Mutating a helical minibinder against a bacterial PIN domain-containing protein

The starting design is a 72-residue minibinder that lays two helices against a bacterial PIN domain-containing protein, covering a helical surface and an adjoining loop. Nothing here is measured: every structure and every effect on binding is a computed prediction.

Target sequence: MIVPGRFVLDTNVIVSGVLQPESAPRRAMLEAQQRGQLLASQDTLDELQNVLSRSRFDRLASAAKRAQLFDEYLANVELILVVSPIRACRDPRDDKFLALAYDGRADALITGDDDLLALHPFHGIAILSPTDYLEKP

Starting binder sequence: QQRRIARRYRYYRKQLFLFLKEFRRIDRFYRENRGGFTAEERRVFAREYRKFNKRWREFKRPIRELRKLLQQ

Folding the sequences together gives this model.
């Protein structure tokens, strides 16, 4: 019997996954959604919404389309109240992904960030690139 | 038919905003009070959060279904 997994994606993986149809982040996001549950916190959703609102993405999708993509992502997550004070990253702004993964009991954090990848494994949580996630059985 | 599906999808997107607003309110309440909850406050918070999560899970399914129908 296979227990569905619990997954955190960092902001750049989500942005690439929703805006770039043939990308490894897209395939990893779709696979994670198929096999289990994506997790989010107030802090990670706020960052995602802020990044997706930026005009530099206008060439890839209109602002209205990007708002729709945020809403669709939101419809696919479990909302986690983060309570643990995690401080492990060189950039403290990235600690929110580790705290979310820890409090959400994630099996994996999917990220292309080398500073996060270097922390693998984190309290039994795998930290994997999109490509490495897709290659794992 | 497609217009009816699109109207229902837009309706549910508006309701999604209200759910996220509620989550932000719950999260803010927790953060502002984490060090000083009484036992009664913890019980009320836990009950309200369980009710919110149940509504959230049930609400998400229609949005995903309507989006799939619009993608054809």
């Amino acid at each position: 019997m296979i227990v569905p997994g619990r997954f955190v994606l960092d902001t750049n993986v989500i942005v690439s996954g929703v805006l770039q149809p043939e990308s490894a982040p897209r395939r990893a996001m779709l696979e994670a959604q198929q096999r289990g549950q994506l997790l989010a916190s107030q802090d990670t959703l706020d960052e995602l919404q802020n990044v997706l609102s930026r005009s530099r993405f206008d060439r890839l999708a209109s602002a209205a389309k990007r708002a729709q993509l945020f809403d669709e992502y939101l419809a696919n997550v479990e909302l986690i109240l983060v309570v643990s004070p995690i401080r492990a990253c060189r950039d403290p702004r990235d600690d929110k992904f580790l705290a979310l993964a820890y409090d959400g009991r994630a099996d994996a954090l999917i990220t292309g960030d080398d500073d996060l990848l270097a922390l693998h494994p984190f309290h039994g949580i795998a930290i994997l690139s999109p490509t490495d996630y897709l290659e794992k059985p | 038919q497609q217009r009816r599906i699109a109207r229902r999808y837009r309706y549910y997107r508006k309701q999604l905003f209200l759910f996220l607003k509620e989550f932000r309110r719950i999260d803010r309440f927790y953060r502002e009070n984490r060090g000083g909850f009484t036992a009664e406050e913890r019980r009320v918070f836990a009950r309200e959060y369980r009710k919110f999560n149940k509504r959230w899970r049930e609400f998400k399914r229609p949005i995903r279904e309507l989006r799939k129908l619009l993608q054809q």

At the center of the interface, binder L16, L20, F23 and W56 cover a nonpolar patch that includes target L74, L79 and L81. Binder Y49, W56, K60 and R64 hydrogen-bond to the target's backbone. Around the rim, binder R13, R24, R31 and R67 form salt bridges with target D71, D46, D43 and E72, respectively. All mutations are in the binder, and each variant is built on and compared with the baseline, the best design so far.

1. How does a variant with Y9->Q, L16->K and F23->H compare with the starting design? Result: It probably underperforms by a wide margin. Originally Y9 hydrogen-bonds to target E72, L16 rests on target D71 and L74, and F23 nestles against target Q42, L79, I80 and L81. The variant cannot be placed reliably on the target, so its contacts are unknown. Bringing charged or polar groups onto a nonpolar patch is a plausible cause.

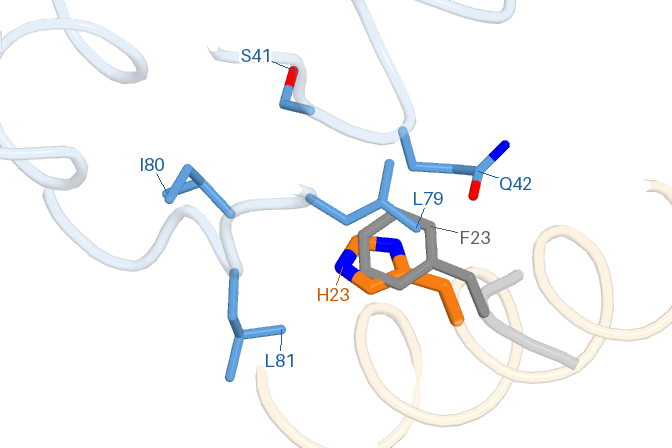
F23->H near target S41, Q42, L79, I80 and L81, with the old side chain gray, the new one orange and target residues blue. Here and below, any dashes link polar atoms that lie close in one sampled model; some don't hold up in repeat predictions, and the text doesn't count them.

2. In which direction do L16->N and F45->M shift affinity? Result: Downward; predicted affinity drops. The polar N16 only grazes target D71 and L74, where leucine sits snugly, and M45 gives up the contact with target L81. Binder W56 also loses its backbone hydrogen bond. Thinner nonpolar coverage may explain the decline.

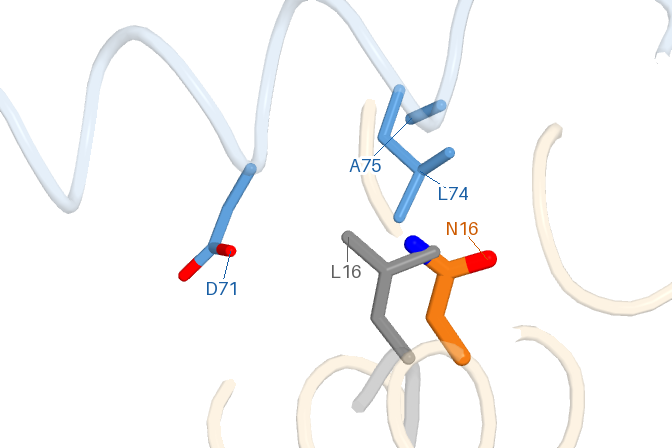
L16->N beside target D71, L74 and A75.

3. Do F17->Y and K60->A undermine what the baseline does well? Result: No, they are predicted to build on it. F17 has no lasting contact, whereas Y17 lies against target D71 and L74 and hydrogen-bonds to D71. A60 still touches target A75 but lacks lysine's bond to the backbone of target V77. Tyrosine's ring and hydroxyl seem to suit this mixed surface, though either mutation could supply the gain. Both enter the baseline.

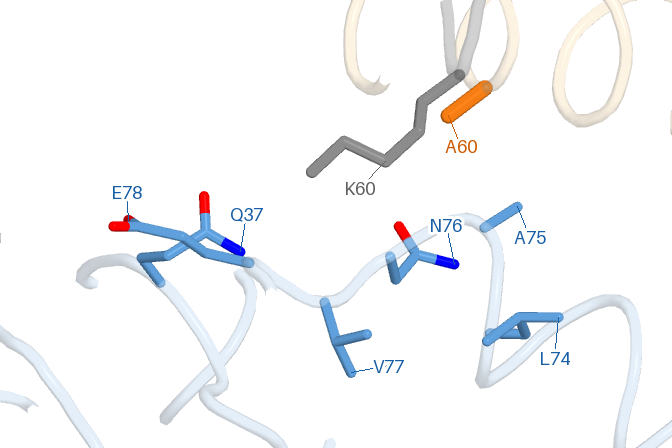
K60->A with target Q37 and the stretch from L74 to E78.

4. How do R31->Q and R64->Y affect the binder relative to the baseline? Result: It probably performs far worse. Q31 trades a salt bridge with target D43 for a hydrogen bond to the backbone of target V82. Y64 loses arginine's bond to the backbone of target A75 and merely brushes target N76. The neutral replacements appear to hold these edges less well.

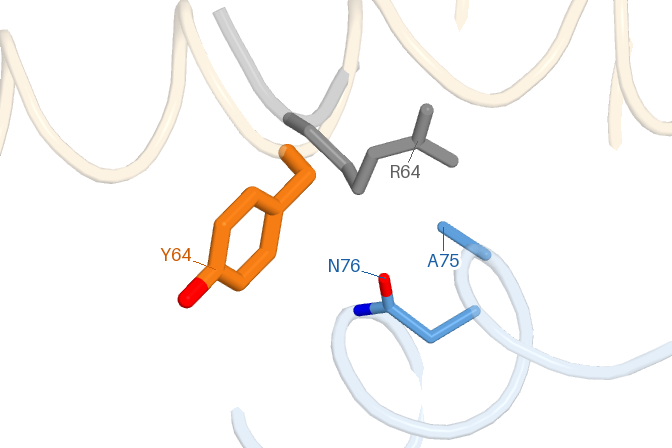
R64->Y beside target A75 and N76.

5. Which way does Q71->R move affinity? Result: Neither way; predicted affinity is about unchanged. Binder Q71 only skims target Q68 and E72, while arginine forms a salt bridge with E72. That acid already pairs with binder R67, so another partner may add little. The mutation is not kept.

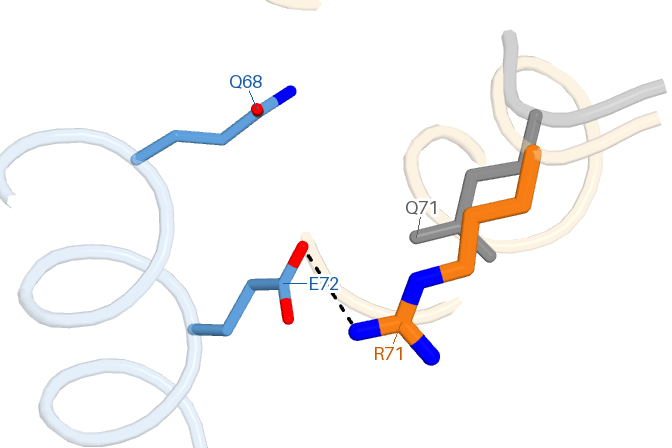
Binder Q71->R near target Q68 and E72.

6. Do F23->L, Y49->H and R67->I undercut the baseline? Result: Yes, and the predicted loss is large. L23 retains target L79 but no longer reaches target Q42, I80 or L81. H49 preserves the bond to the backbone of target L79, and I67 stays against target Q68 and E72 without the salt bridge. Reduced coverage at position 23 and the lost charge pair are both possible causes.

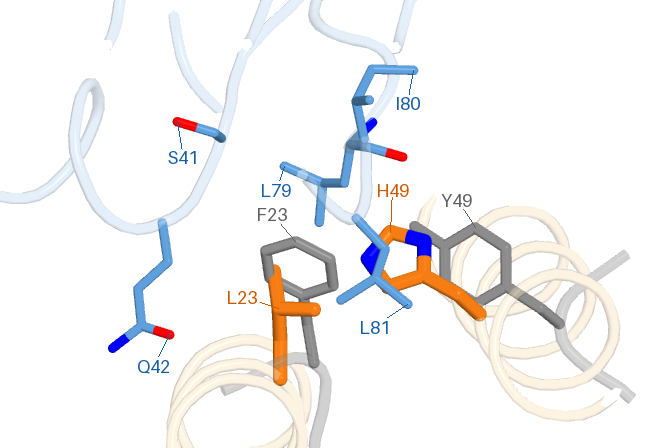
F23->L and Y49->H with target S41, Q42, L79, I80 and L81.

7. How does a variant with R34->K, Y49->H and R67->I fare against the baseline? Result: It probably matches it. K34 lets go of target V83, H49 keeps the backbone bond, and I67 again forfeits the salt bridge. Since the last two mutations also occur in variant 6, F23->L becomes the likely source of that large loss. The baseline stays as it is.

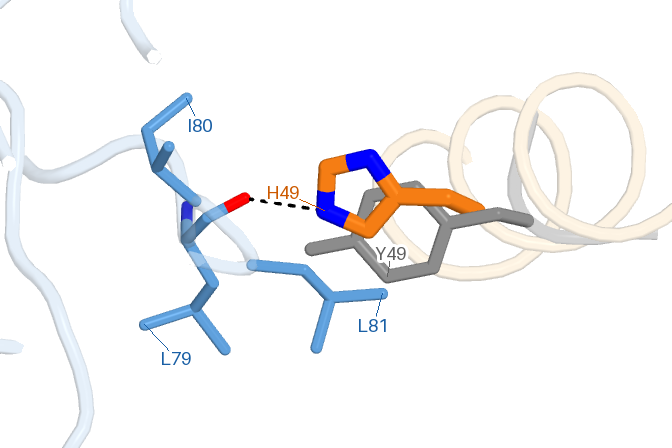
Y49->H beside target L79, I80 and L81.

8. In which direction do R13->K and R31->K shift affinity? Result: Downward; binding is predicted to weaken. The lysines keep the salt bridges to target D71 and D43, so their contacts do not explain the drop. Binder R67 now lies near the like-charged target K65, which might contribute.

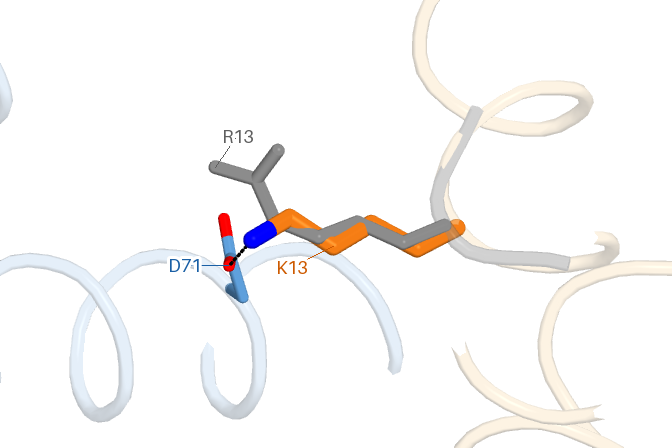
R13->K beside target D71.

9. Do L16->G, A60->V and R64->Y undermine the baseline's strengths? Result: Yes, they are predicted to set it back. G16 has no side chain to cover target L74, and neighboring binder Y17 loses its hold on target D71 and L74. V60 still meets target A75, while Y64 leaves that residue's backbone for target E72. Glycine may also loosen the helix, but the effects cannot be separated.

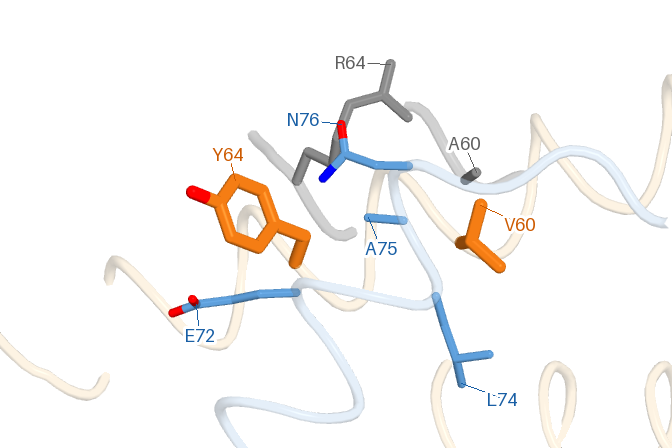
R64->Y and A60->V with target E72, L74, A75 and N76.

10. How does a variant with Y17->D and R64->F compare with the baseline? Result: It probably underperforms. Neither new side chain engages the target consistently, so tyrosine's contacts with target D71 and L74 disappear along with arginine's bond to target A75. Aspartate is likely a poor neighbor for the acidic D71, and a phenylalanine side chain cannot supply the hydrogen bond.

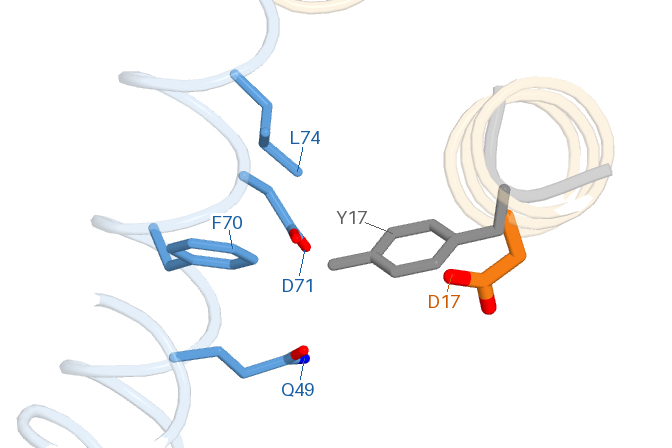
Y17->D near target Q49, F70, D71 and L74.

11. Which way does N53->E move affinity? Result: Neither way; little change is predicted. N53 hardly reaches the target loop, whereas E53 leans on target E78 and hydrogen-bonds to the backbone of target L79. Repulsion between the glutamates may cancel the benefit of closer contact. The mutation is not kept.

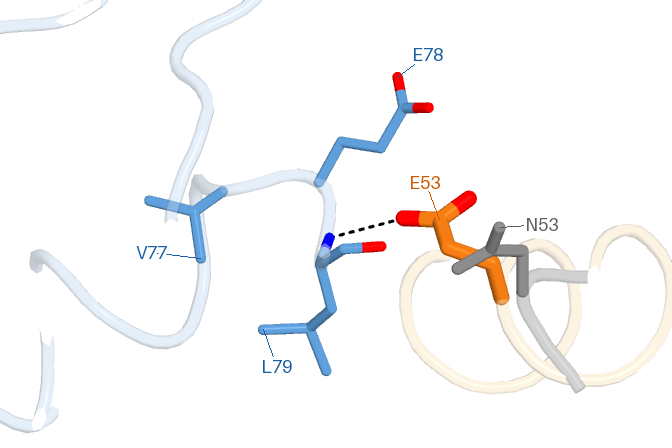
N53->E beside target V77, E78 and L79.

12. Do Y30->H, Y49->H and F59->Y erode what the baseline achieves? Result: No, they are predicted to improve on it. Position 30 shifts from target V83 to L81, and H49 keeps tyrosine's contacts with target L79 and L81. Position 59 remains off the interface, and binder F45 withdraws from target L81. The smaller rings may fit the loop better, but the contacts give no clear explanation. All three mutations enter the baseline.

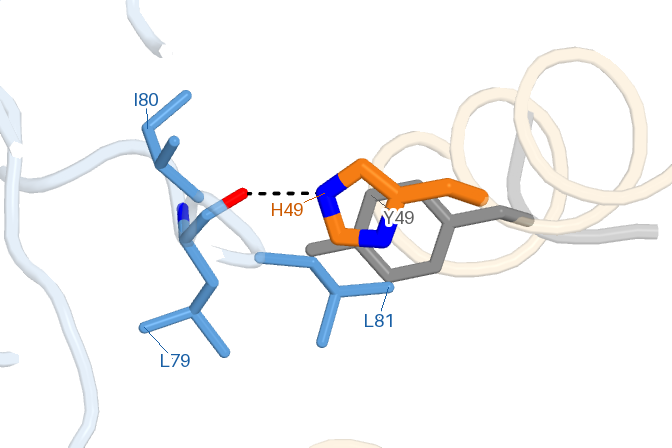
Y49->H with target L79, I80 and L81.

13. How do N53->S and A60->R affect the binder relative to the baseline? Result: It probably falls far behind. In this baseline N53 bonds to the backbone of target L79; S53 bonds to target E78 instead. Where alanine touches only target A75, R60 adds hydrogen bonds to target Q37, N76 and V77 and a salt bridge with E78. These additions do not explain the loss, though confining a long, charged side chain and stripping away its water may be costly.

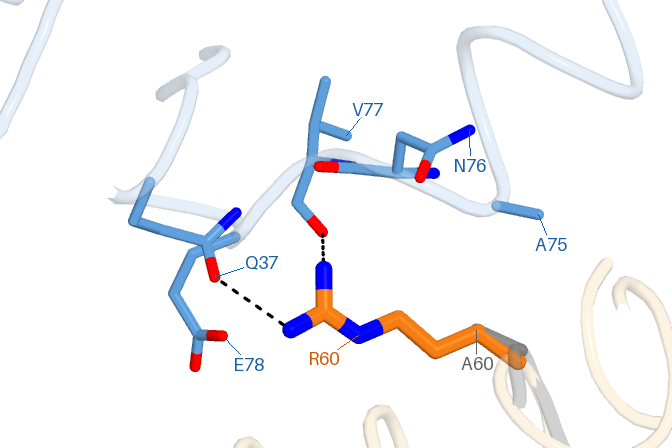
A60->R among target Q37, A75, N76, V77 and E78.

14. In which direction does R13->L shift affinity? Result: Upward; predicted affinity rises. Leucine gives up the salt bridge with target D71 but still rests against it. Meanwhile binder L16 gains contact with target A75, and binder F52 with target L79. A compact, helix-favoring side chain may let the nonpolar face settle more closely. L13 enters the baseline.

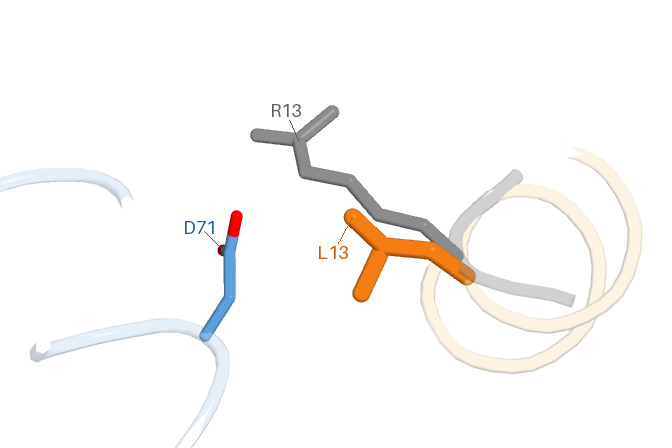
R13->L beside target D71.

15. Do L13->H and D27->E undermine the baseline? Result: Yes, they are predicted to harm it greatly. H13 adds a hydrogen bond to target D71, and E27 keeps target Q42 while extending to L81. Elsewhere, binder F52 parts from target L79 and binder R67 loses its salt bridge. The new side chains may unsettle the overall fit, perhaps by pushing a charge toward nonpolar surface.

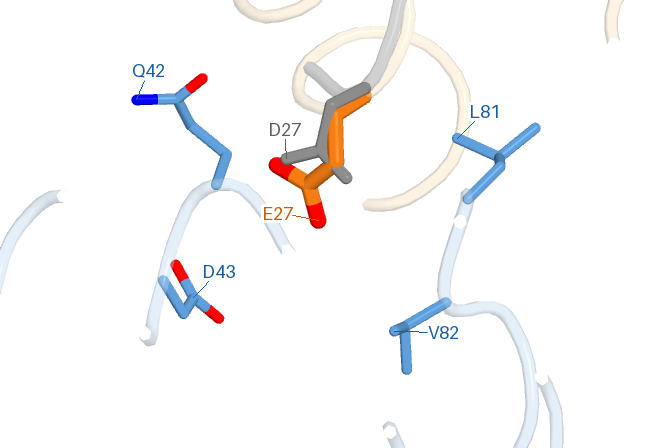
D27->E near target Q42, D43, L81 and V82.

16. How does a variant with R42->F and W56->H fare against the baseline? Result: It probably does much worse. Binder position 42 stays clear of the target in either form. H56 keeps the bond to the backbone of target V77 but loses tryptophan's contacts with target L74 and L79. Losing the broad ring is the likelier cause, although it is not tested alone.

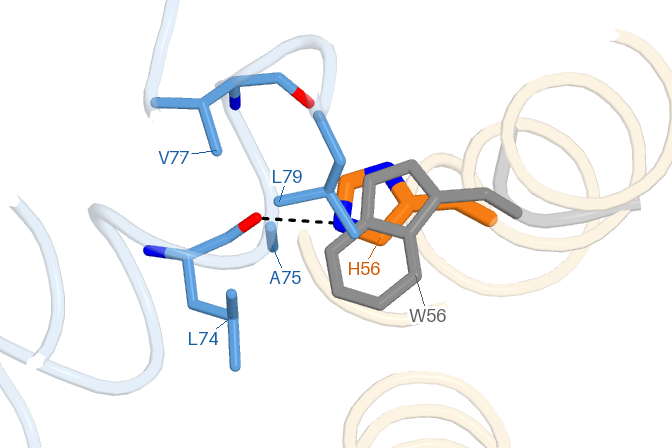
W56->H with target L74, A75, V77 and L79.

17. Which way do R10->D, F23->M and W56->H move affinity? Result: Sharply downward in the prediction. Position 10 has no stable contact before or after. M23 touches target S41, Q42 and L79 but misses I80 and L81. H56 moves its backbone bond from target V77 to L74 and no longer covers L74 as tryptophan does. Replacing both central rings probably leaves the nonpolar patch poorly filled.

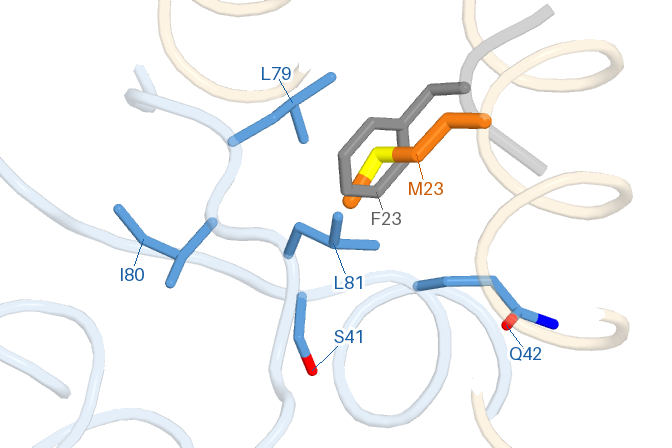
F23->M with target S41, Q42, L79, I80 and L81.

18. Do F23->M and R47->A undercut what the baseline does well? Result: Yes, a large loss is predicted. Position 47 is off the interface either way. Of phenylalanine's partners, M23 keeps only target L79, and binder L16, Y17 and F52 also lose contacts. Binder H30 and H49 gain some along the target loop, apparently too little to replace the flat ring.

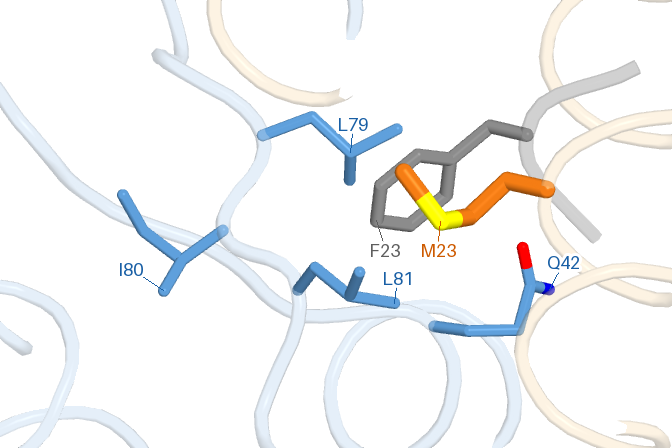
F23->M beside target Q42, L79, I80 and L81.

The best design overall is variant 14, which carries R13->L, F17->Y, Y30->H, Y49->H, F59->Y and K60->A. It is predicted to be far better than the start, and its interface is modelled with confidence.

Final binder sequence: QQRRIARRYRYYLKQLYLFLKEFRRIDRFHRENRGGFTAEERRVFAREHRKFNKRWREYARPIRELRKLLQQ

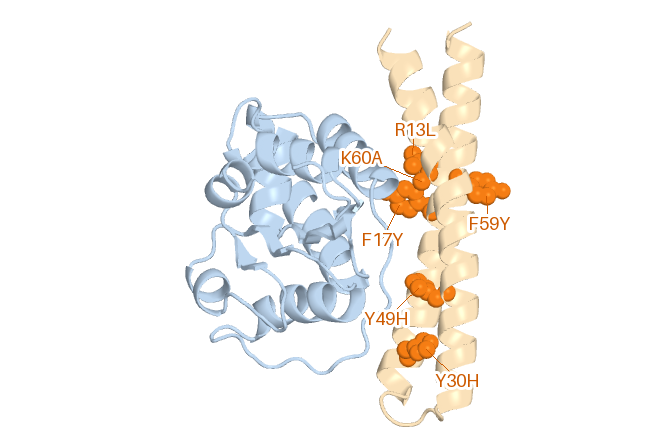
The whole final complex, with the target pale blue, the binder pale orange and side chains that differ from the start as orange spheres.

The predictions favor a binder that covers target L74, L79 and L81 with large nonpolar side chains. Binder F23 and W56 appear central, since every variant that replaces either fares far worse, although always alongside other mutations. Binder L16, L20, I26 and F52 complete that face. Beside target D71, leucine is favored over arginine at binder position 13, and tyrosine at 17 offers both a ring and a hydrogen bond.

Along the target loop, the favored design has histidines at binder positions 30 and 49, the latter bonding to target backbone. Near target A75 it has a small alanine at 60 and a backbone-bonding arginine at 64. Binder R24 and R31 pair with target D46 and D43, while salt bridges to target E72 seem to matter less.

The variants argue against smaller or more flexible replacements at binder positions 23 and 56, polar residues or glycine at 16, an acid at 17, and aromatic rings at 64. They also caution against adding polar contacts for their own sake: on this target, extra hydrogen bonds and salt bridges often come with unchanged or weaker predicted binding.